Interviewer: What chemical problem does this site pose?

Designer: The target, an FHA domain-containing protein, presents exposed strands bearing valine, alanine, isoleucine and methionine, with a lysine and several acidic residues around them. A binder has to cover the greasy patch while accommodating those charges. All structures and binding effects here are model predictions, so experiments might show something different.

Interviewer: The target sequence is: MIRITLLENDREVPREFPADVVTVGRSSENALEIKESSISRLHCEIAFVGGKAMLINHAKTNGTLVNGKLVGEAMLKAGDEILIGRVKLRFDGASEGAVPPAVGKGGAGGSGTRKKALHRRRRD

The starting design, an 83-residue minibinder, is: NQRQQQLEEAKTELIISAMRAYRKLREKAKKEFFEKYFREKGIPYDENNKEANKEWRKKIKKLFKEFKKEVEELLEELKKAFQ

Predicted structure:
């Protein structure tokens, strides 16, 4: 469950997404479609991974600001303000429990620490 | 509690590092997808093409699912290390 509020002209339009990723942009293929010329067709996305909410910017021209700071990626906390073009959003929070019931697949078995191509070998 | 806060900080660092790697992988995959798509269709390259972007979005959904699984496995290993 990802919760986002669209802030328009003194109005708040809360939205809830029963998913672990929400794409945001001008295209109708986004989970949150915003018909606004100042944003990209796929502008950013919000993902819930490992109990944390993350924003990933995909816009090249206008960028994505989180609490007034331009980001390529950012950890989100409830109440964070997101500005994309002229559109303002508020991140209201994310939680587990809205995922489809068919997510019971077993994980990789290995006894040691395993990292694949998506991550650096270690953290510090 | 100090120990719980240290674990949460380690999780945050791991996720941030993983997201940076995923962003780079996704940018590379996007370039390769669009170059192949327009080459195979024999039409002019247009990054805003609606059908190309629709197919690309299907591909990135799968890419994200694999990324999420790997991150969650790494986080479980991290949690065990703090026990």

How do they meet?

Designer: On the binder's first helix, M19 rests on target M54 and I56, while R20, R23 and R26 pair with target glutamates. On its second helix, F64 covers target V21, A47 and V49. Each candidate is compared with the incumbent, meaning the best design so far.

Interviewer: Should I expect the binder swap E77T to boost binding?

Designer: No, expect essentially no change. Position 77, on the second helix, makes no steady target contact as glutamate or threonine. The pose shifts, but the lost charge had no regular partner on the target.

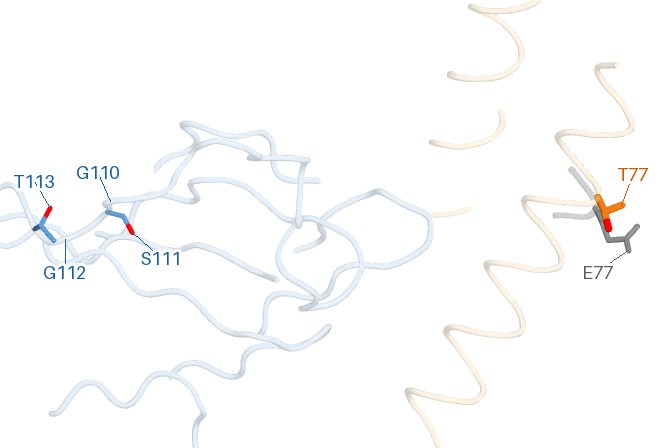
E77T, with the old side chain in gray, the new one in orange, and target G110, S111, G112 and T113 in blue. These views use one predicted model apiece and draw its polar contacts as dashes; the text counts only contacts that most of the models share.

Interviewer: Does S17N make this a better binder?

Designer: No, it is predicted to be about the same. Neither serine nor the larger asparagine engages the target consistently from this spot on the first helix, though the pose moves.

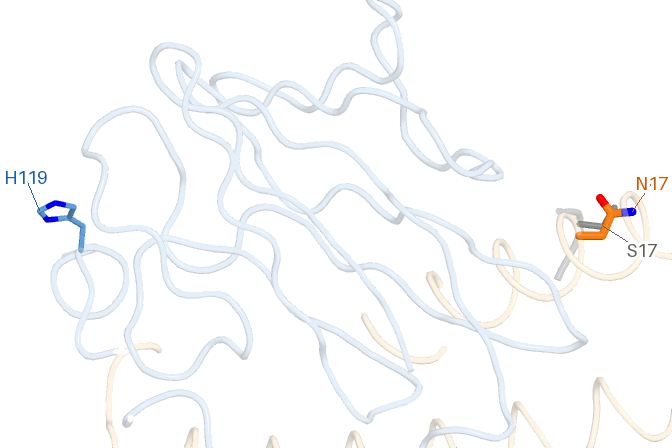
S17N, shown with target H119.

Interviewer: Can K68P be regarded as beneficial for engaging the target?

Designer: No, it is predicted to be detrimental. Binder K68, on the second helix, lies against target D20 and V49 and forms a salt bridge with D20. With proline, the binder cannot be placed reliably. Proline removes the charge and lacks the backbone NH that a helix needs for hydrogen bonding, so either effect could be responsible.

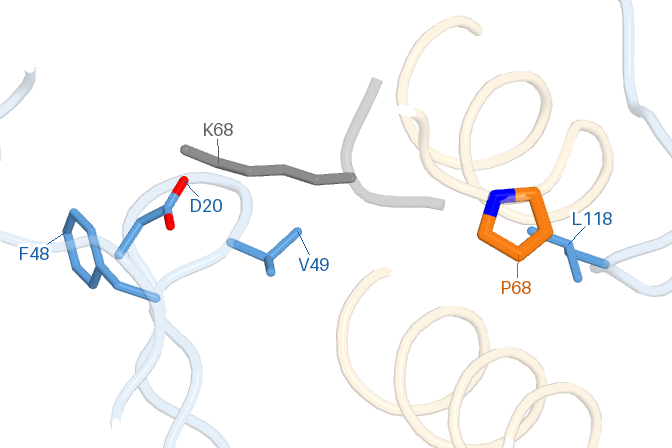
K68P laid onto the earlier design's pose, with target D20, F48, V49 and L118.

Interviewer: Is the binder worse than the incumbent after R26S?

Designer: Yes, it is expected to bind worse. From the first helix, R26 forms a salt bridge with target E45, and both touches and hydrogen-bonds to target H58. The serine candidate has no dependable pose. My inference is that a short, neutral side chain cannot replace arginine's reach and charge.

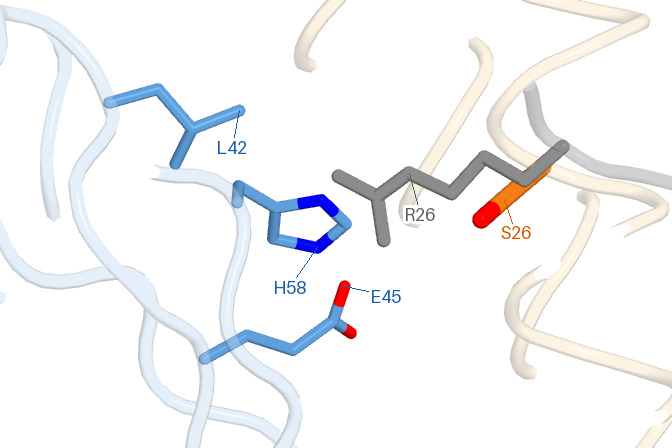
R26S, shown with target L42, E45 and H58.

Interviewer: How would you label the binder swap E73K: gain, loss or neutral?

Designer: Neutral, by prediction. The binder's E73 sits on the second helix and has no steady target contact, and neither does the lysine. The pose shifts, but reversing the charge here appears to matter little.

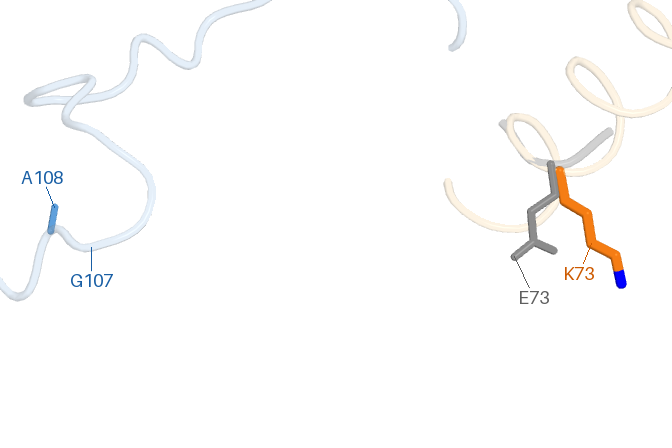
Binder E73K, shown with target G107 and A108.

Interviewer: Should I expect A21F with F64Y to boost binding?

Designer: No, expect a decline. Binder A21, on the first helix, has no regular target partner, whereas F64 covers target V21, A47 and V49. The candidate's placement is uncertain. A bulky ring at 21 might disturb the binder's fold, or tyrosine's hydroxyl might suit the greasy patch poorly, but the swaps cannot be judged separately.

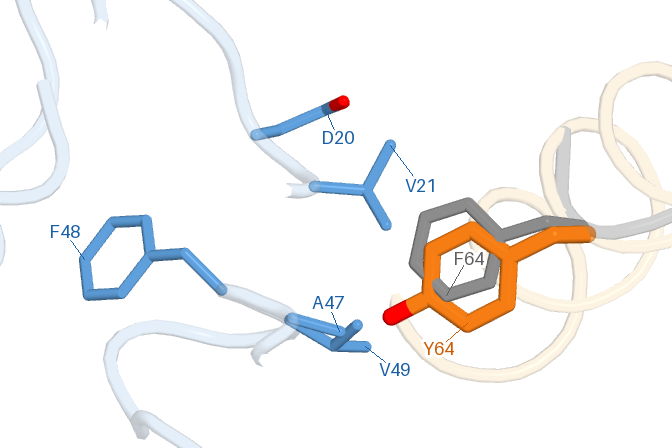
F64Y laid onto the earlier design's pose, with target D20, V21, A47, F48 and V49.

Interviewer: Do V71Q and E73Y together make a better binder?

Designer: No, the prediction is a worse one. Both sit on the second helix, where V71 touches target V49 and binder E73 has no lasting contact. No trustworthy pose emerges for the pair. I suspect the polar glutamine, since it replaces a valine that meets another valine, but the tyrosine could contribute too.

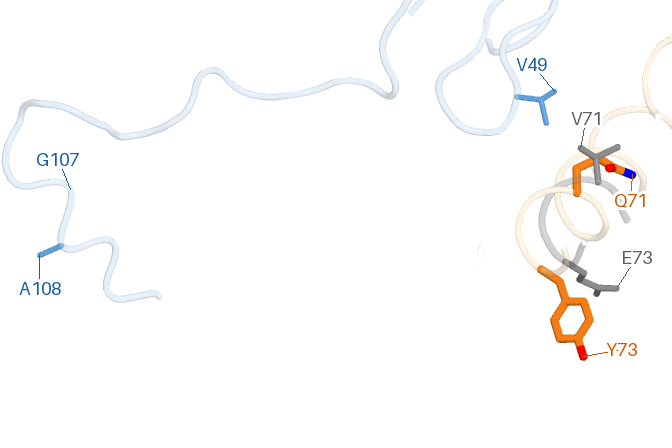
Binder V71Q and E73Y, shown with target V49, G107 and A108.

Interviewer: Can K54T be considered beneficial for binding?

Designer: No, it is computed to be inconsequential. On the second helix, K54 only grazes target E29, while threonine hydrogen-bonds to it. A hydrogen bond to an exposed loop competes with water, which may be why it brings no clear gain.

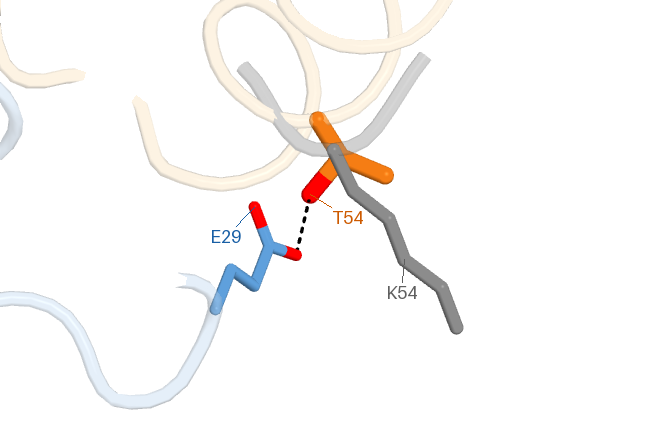
K54T, shown with target E29.

Interviewer: Does E73D leave the binder worse than the incumbent?

Designer: No, predicted binding is about the same. Aspartate keeps the charge on a shorter side chain and, like glutamate, finds no steady partner. The pose shifts and binder R23 loses its contact with target G72, at no evident cost. The starting design is still the incumbent.

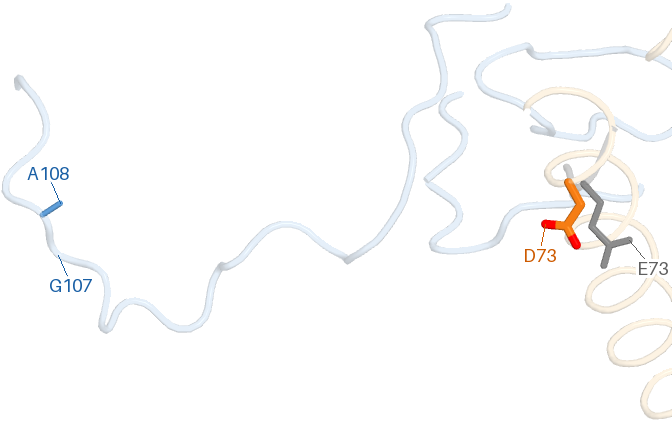
Binder E73D, shown with target G107 and A108.

Interviewer: Label T12N with I16T as a gain, a loss or neutral.

Designer: A predicted gain, and both swaps carry forward. On the first helix, T12 rests on target M75. Asparagine keeps that contact and adds a hydrogen bond to target K52, whose amino group is a natural partner for an amide oxygen. Position 16 only brushes target M54 and M75, before and after. The new bond is a plausible cause, but the pose also shifts, and neither swap appears alone.

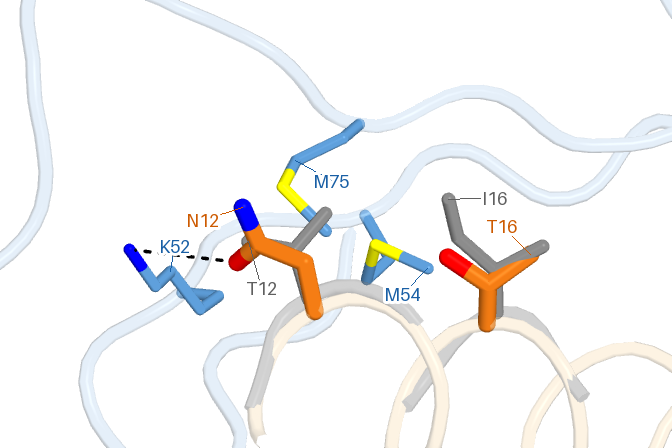
T12N and I16T, shown with target K52, M54 and M75.

Interviewer: Should I expect a boost from R57K?

Designer: No, expect little change. On the second helix, R57 lies against target E29 and hydrogen-bonds to target N30. Lysine concentrates on E29, touching it and making a salt bridge and a hydrogen bond to its backbone. As the pose shifts, binder I15 trades target M54 for M75, Y22 leaves target I56, and F64 leaves target D20. The gains and losses may cancel, and the incumbent keeps arginine.

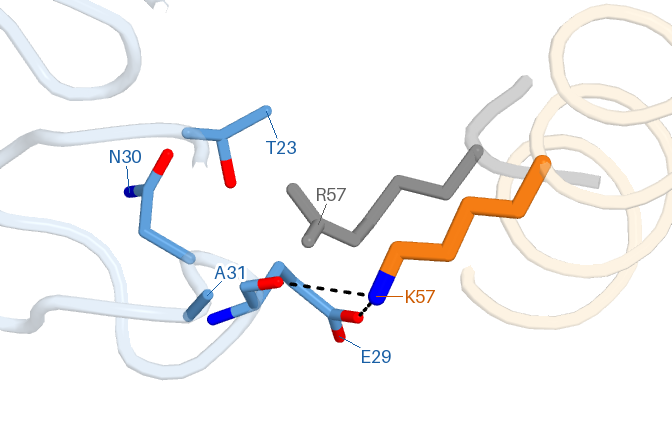
R57K, shown with target T23, E29, N30 and A31.

Interviewer: Does R26K with N48S make it a better binder?

Designer: No, it is much the same in the predictions. Lysine keeps the salt bridge to target E45 but drops the hydrogen bond to target H58. In the binder's loop, N48 touches and hydrogen-bonds to target R41, while serine has no steady contact. Elsewhere, binder T16 and N53 pick up target M54 and E29 respectively, as binder I15, Y22 and R57 lose target M54, I56 and N30. That exchange seems roughly even, and neither swap is kept.

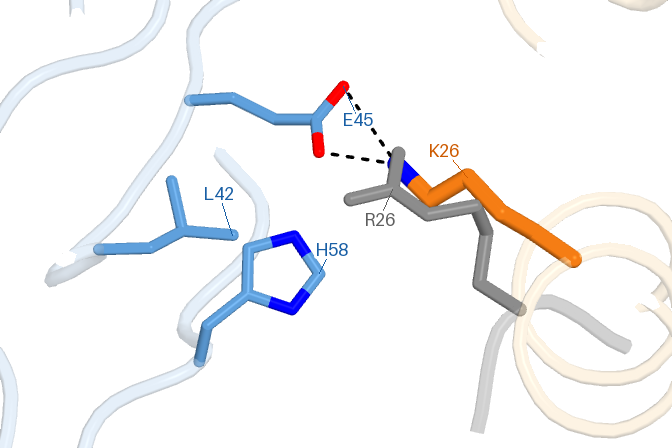
R26K, shown with target L42, E45 and H58.

Interviewer: Can F64W be regarded as beneficial for engaging the target?

Designer: Yes, the predicted benefit is large, and this candidate becomes the incumbent. In the previous incumbent, phenylalanine lies against target D20, V21, A47 and V49. Tryptophan keeps all of those and adds a hydrogen bond to D20. Its broad indole ring carries an NH donor, which probably suits a greasy patch with an acid at its edge.

The pose shifts as well. Binder I15 moves from target M54 to V49 and M75, T16 settles on target M54, and M19 and Y22 lose target I56. Some of the benefit may come from that reseating.

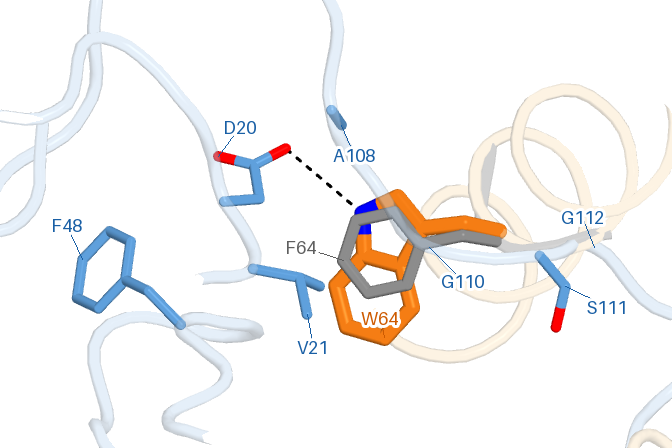
F64W, with the old binder laid onto the new pose and target residues including D20, V21 and F48.

Interviewer: Is the binder worse than the incumbent after K28Y?

Designer: Yes, it is modelled as binding worse. Neither residue at this first-helix position contacts the target steadily, so direct contacts don't explain it. The effect may be indirect: in the shifted pose, binder I15 goes back to target M54 from V49 and M75, and M19 trades target A47 for I56. K28 stays.

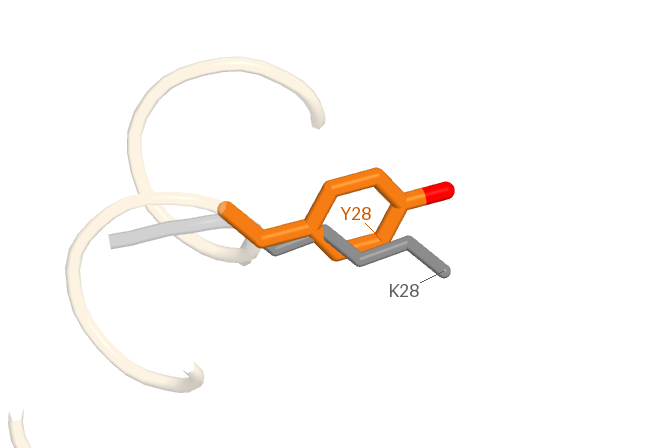
K28Y, with the old binder laid onto the new pose and no target residue close enough to be drawn.

Interviewer: Label R57K on this incumbent: gain, loss or neutral?

Designer: A gain in predicted binding, and it carries forward. Arginine and lysine both form a salt bridge with target E29, so that contact doesn't account for the difference, though the pose shifts. The same swap is neutral with F64 in place, which suggests that its value depends on how the W64 binder sits.

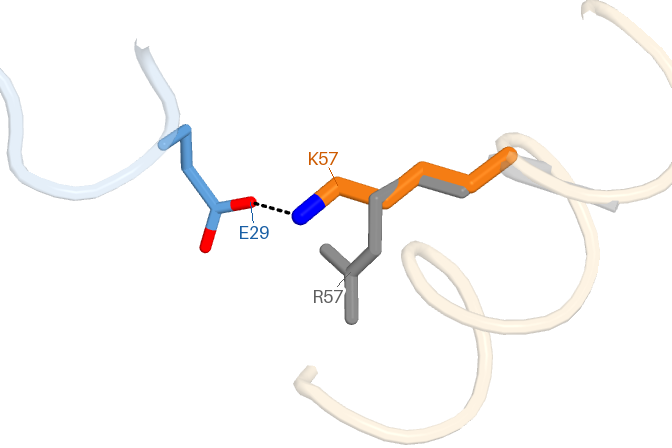
R57K, with the old binder laid onto the new pose, shown with target E29.

Interviewer: Should I expect R26K alone to boost binding?

Designer: No, expect a decline, so arginine stays. Both residues form a salt bridge with target E45, leaving no obvious cause in the contacts. Arginine's longer reach and forked tip may fit this pose better. Lysine is tolerated alongside N48S in an earlier incumbent, so the preference may depend on context.

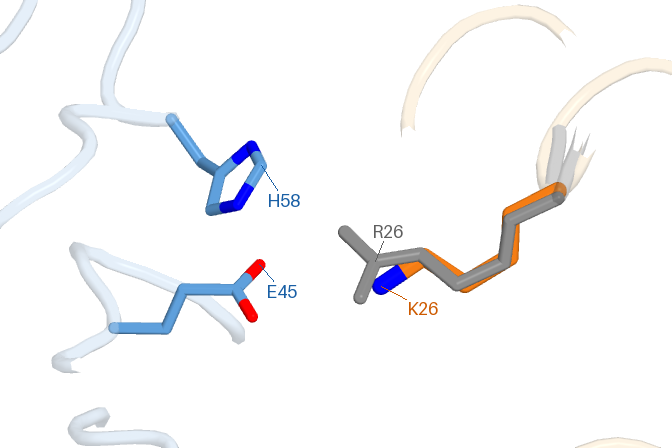
R26K, shown with target E45 and H58.

Interviewer: Does E77V make this a better binder?

Designer: No, it is predicted to be about the same, and the incumbent stands. Valine, like glutamate and threonine at this second-helix position, has no lasting contact with the target.

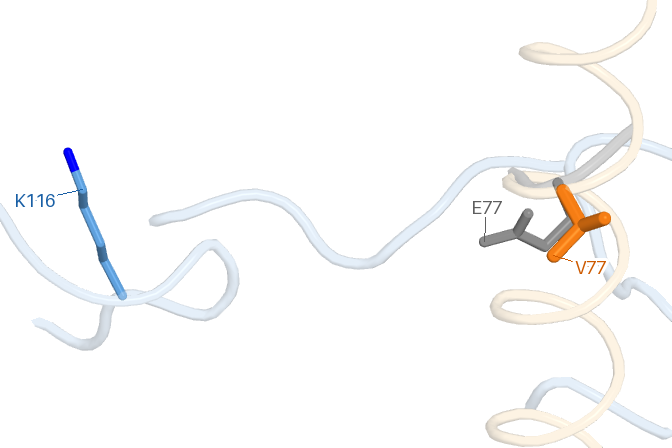
E77V, shown with target K116.

Interviewer: Which design is best overall?

Designer: The one carrying T12N, I16T, R57K and F64W. It is predicted to bind far better than the start, and its interface is modelled with confidence.

Its sequence is: NQRQQQLEEAKNELITSAMRAYRKLREKAKKEFFEKYFREKGIPYDENNKEANKEWKKKIKKLWKEFKKEVEELLEELKKAFQ

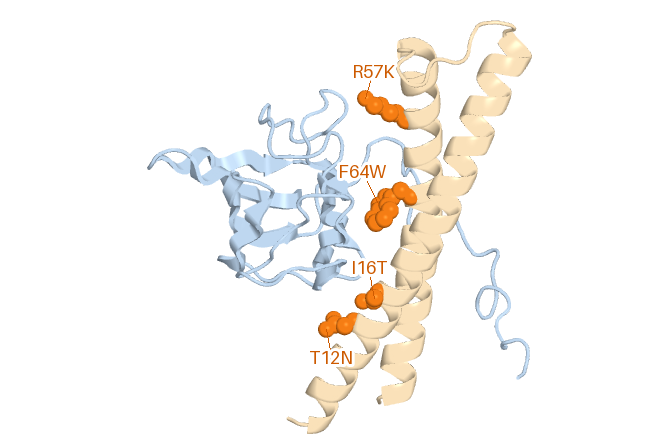
The whole final complex, with the target in pale blue, the binder in pale orange and the side chains that differ from the start as orange spheres.

Interviewer: What does this target want from a binder?

Designer: The predictions favor a hydrophobic center with polar partners at its edges. The clearest preference is tryptophan at binder position 64, covering target V21, A47 and V49 while hydrogen-bonding to D20. Binder I15, M19, V71 and L75 supply further nonpolar cover. N12 and T16 are favored as a pair, with N12 bonding to target K52 and T16 resting on target M54.

Around that center, they favor positive side chains facing the target's acids: R20 and R23 at target E73, R26 at E45, K57 at E29, and K68 at D20 and E96. Binder E8 supplies the opposite charge for target K52. Charge alone doesn't settle the choice, since with W64 present lysine is preferred at 57 and arginine at 26.

The predictions argue against proline at binder position 68, serine at 26, tyrosine at 28, and the pairs A21F with F64Y and V71Q with E73Y. Single swaps at 17, 73 and 77 make little difference, but position 28 is a reminder that a residue without a steady target contact can still matter.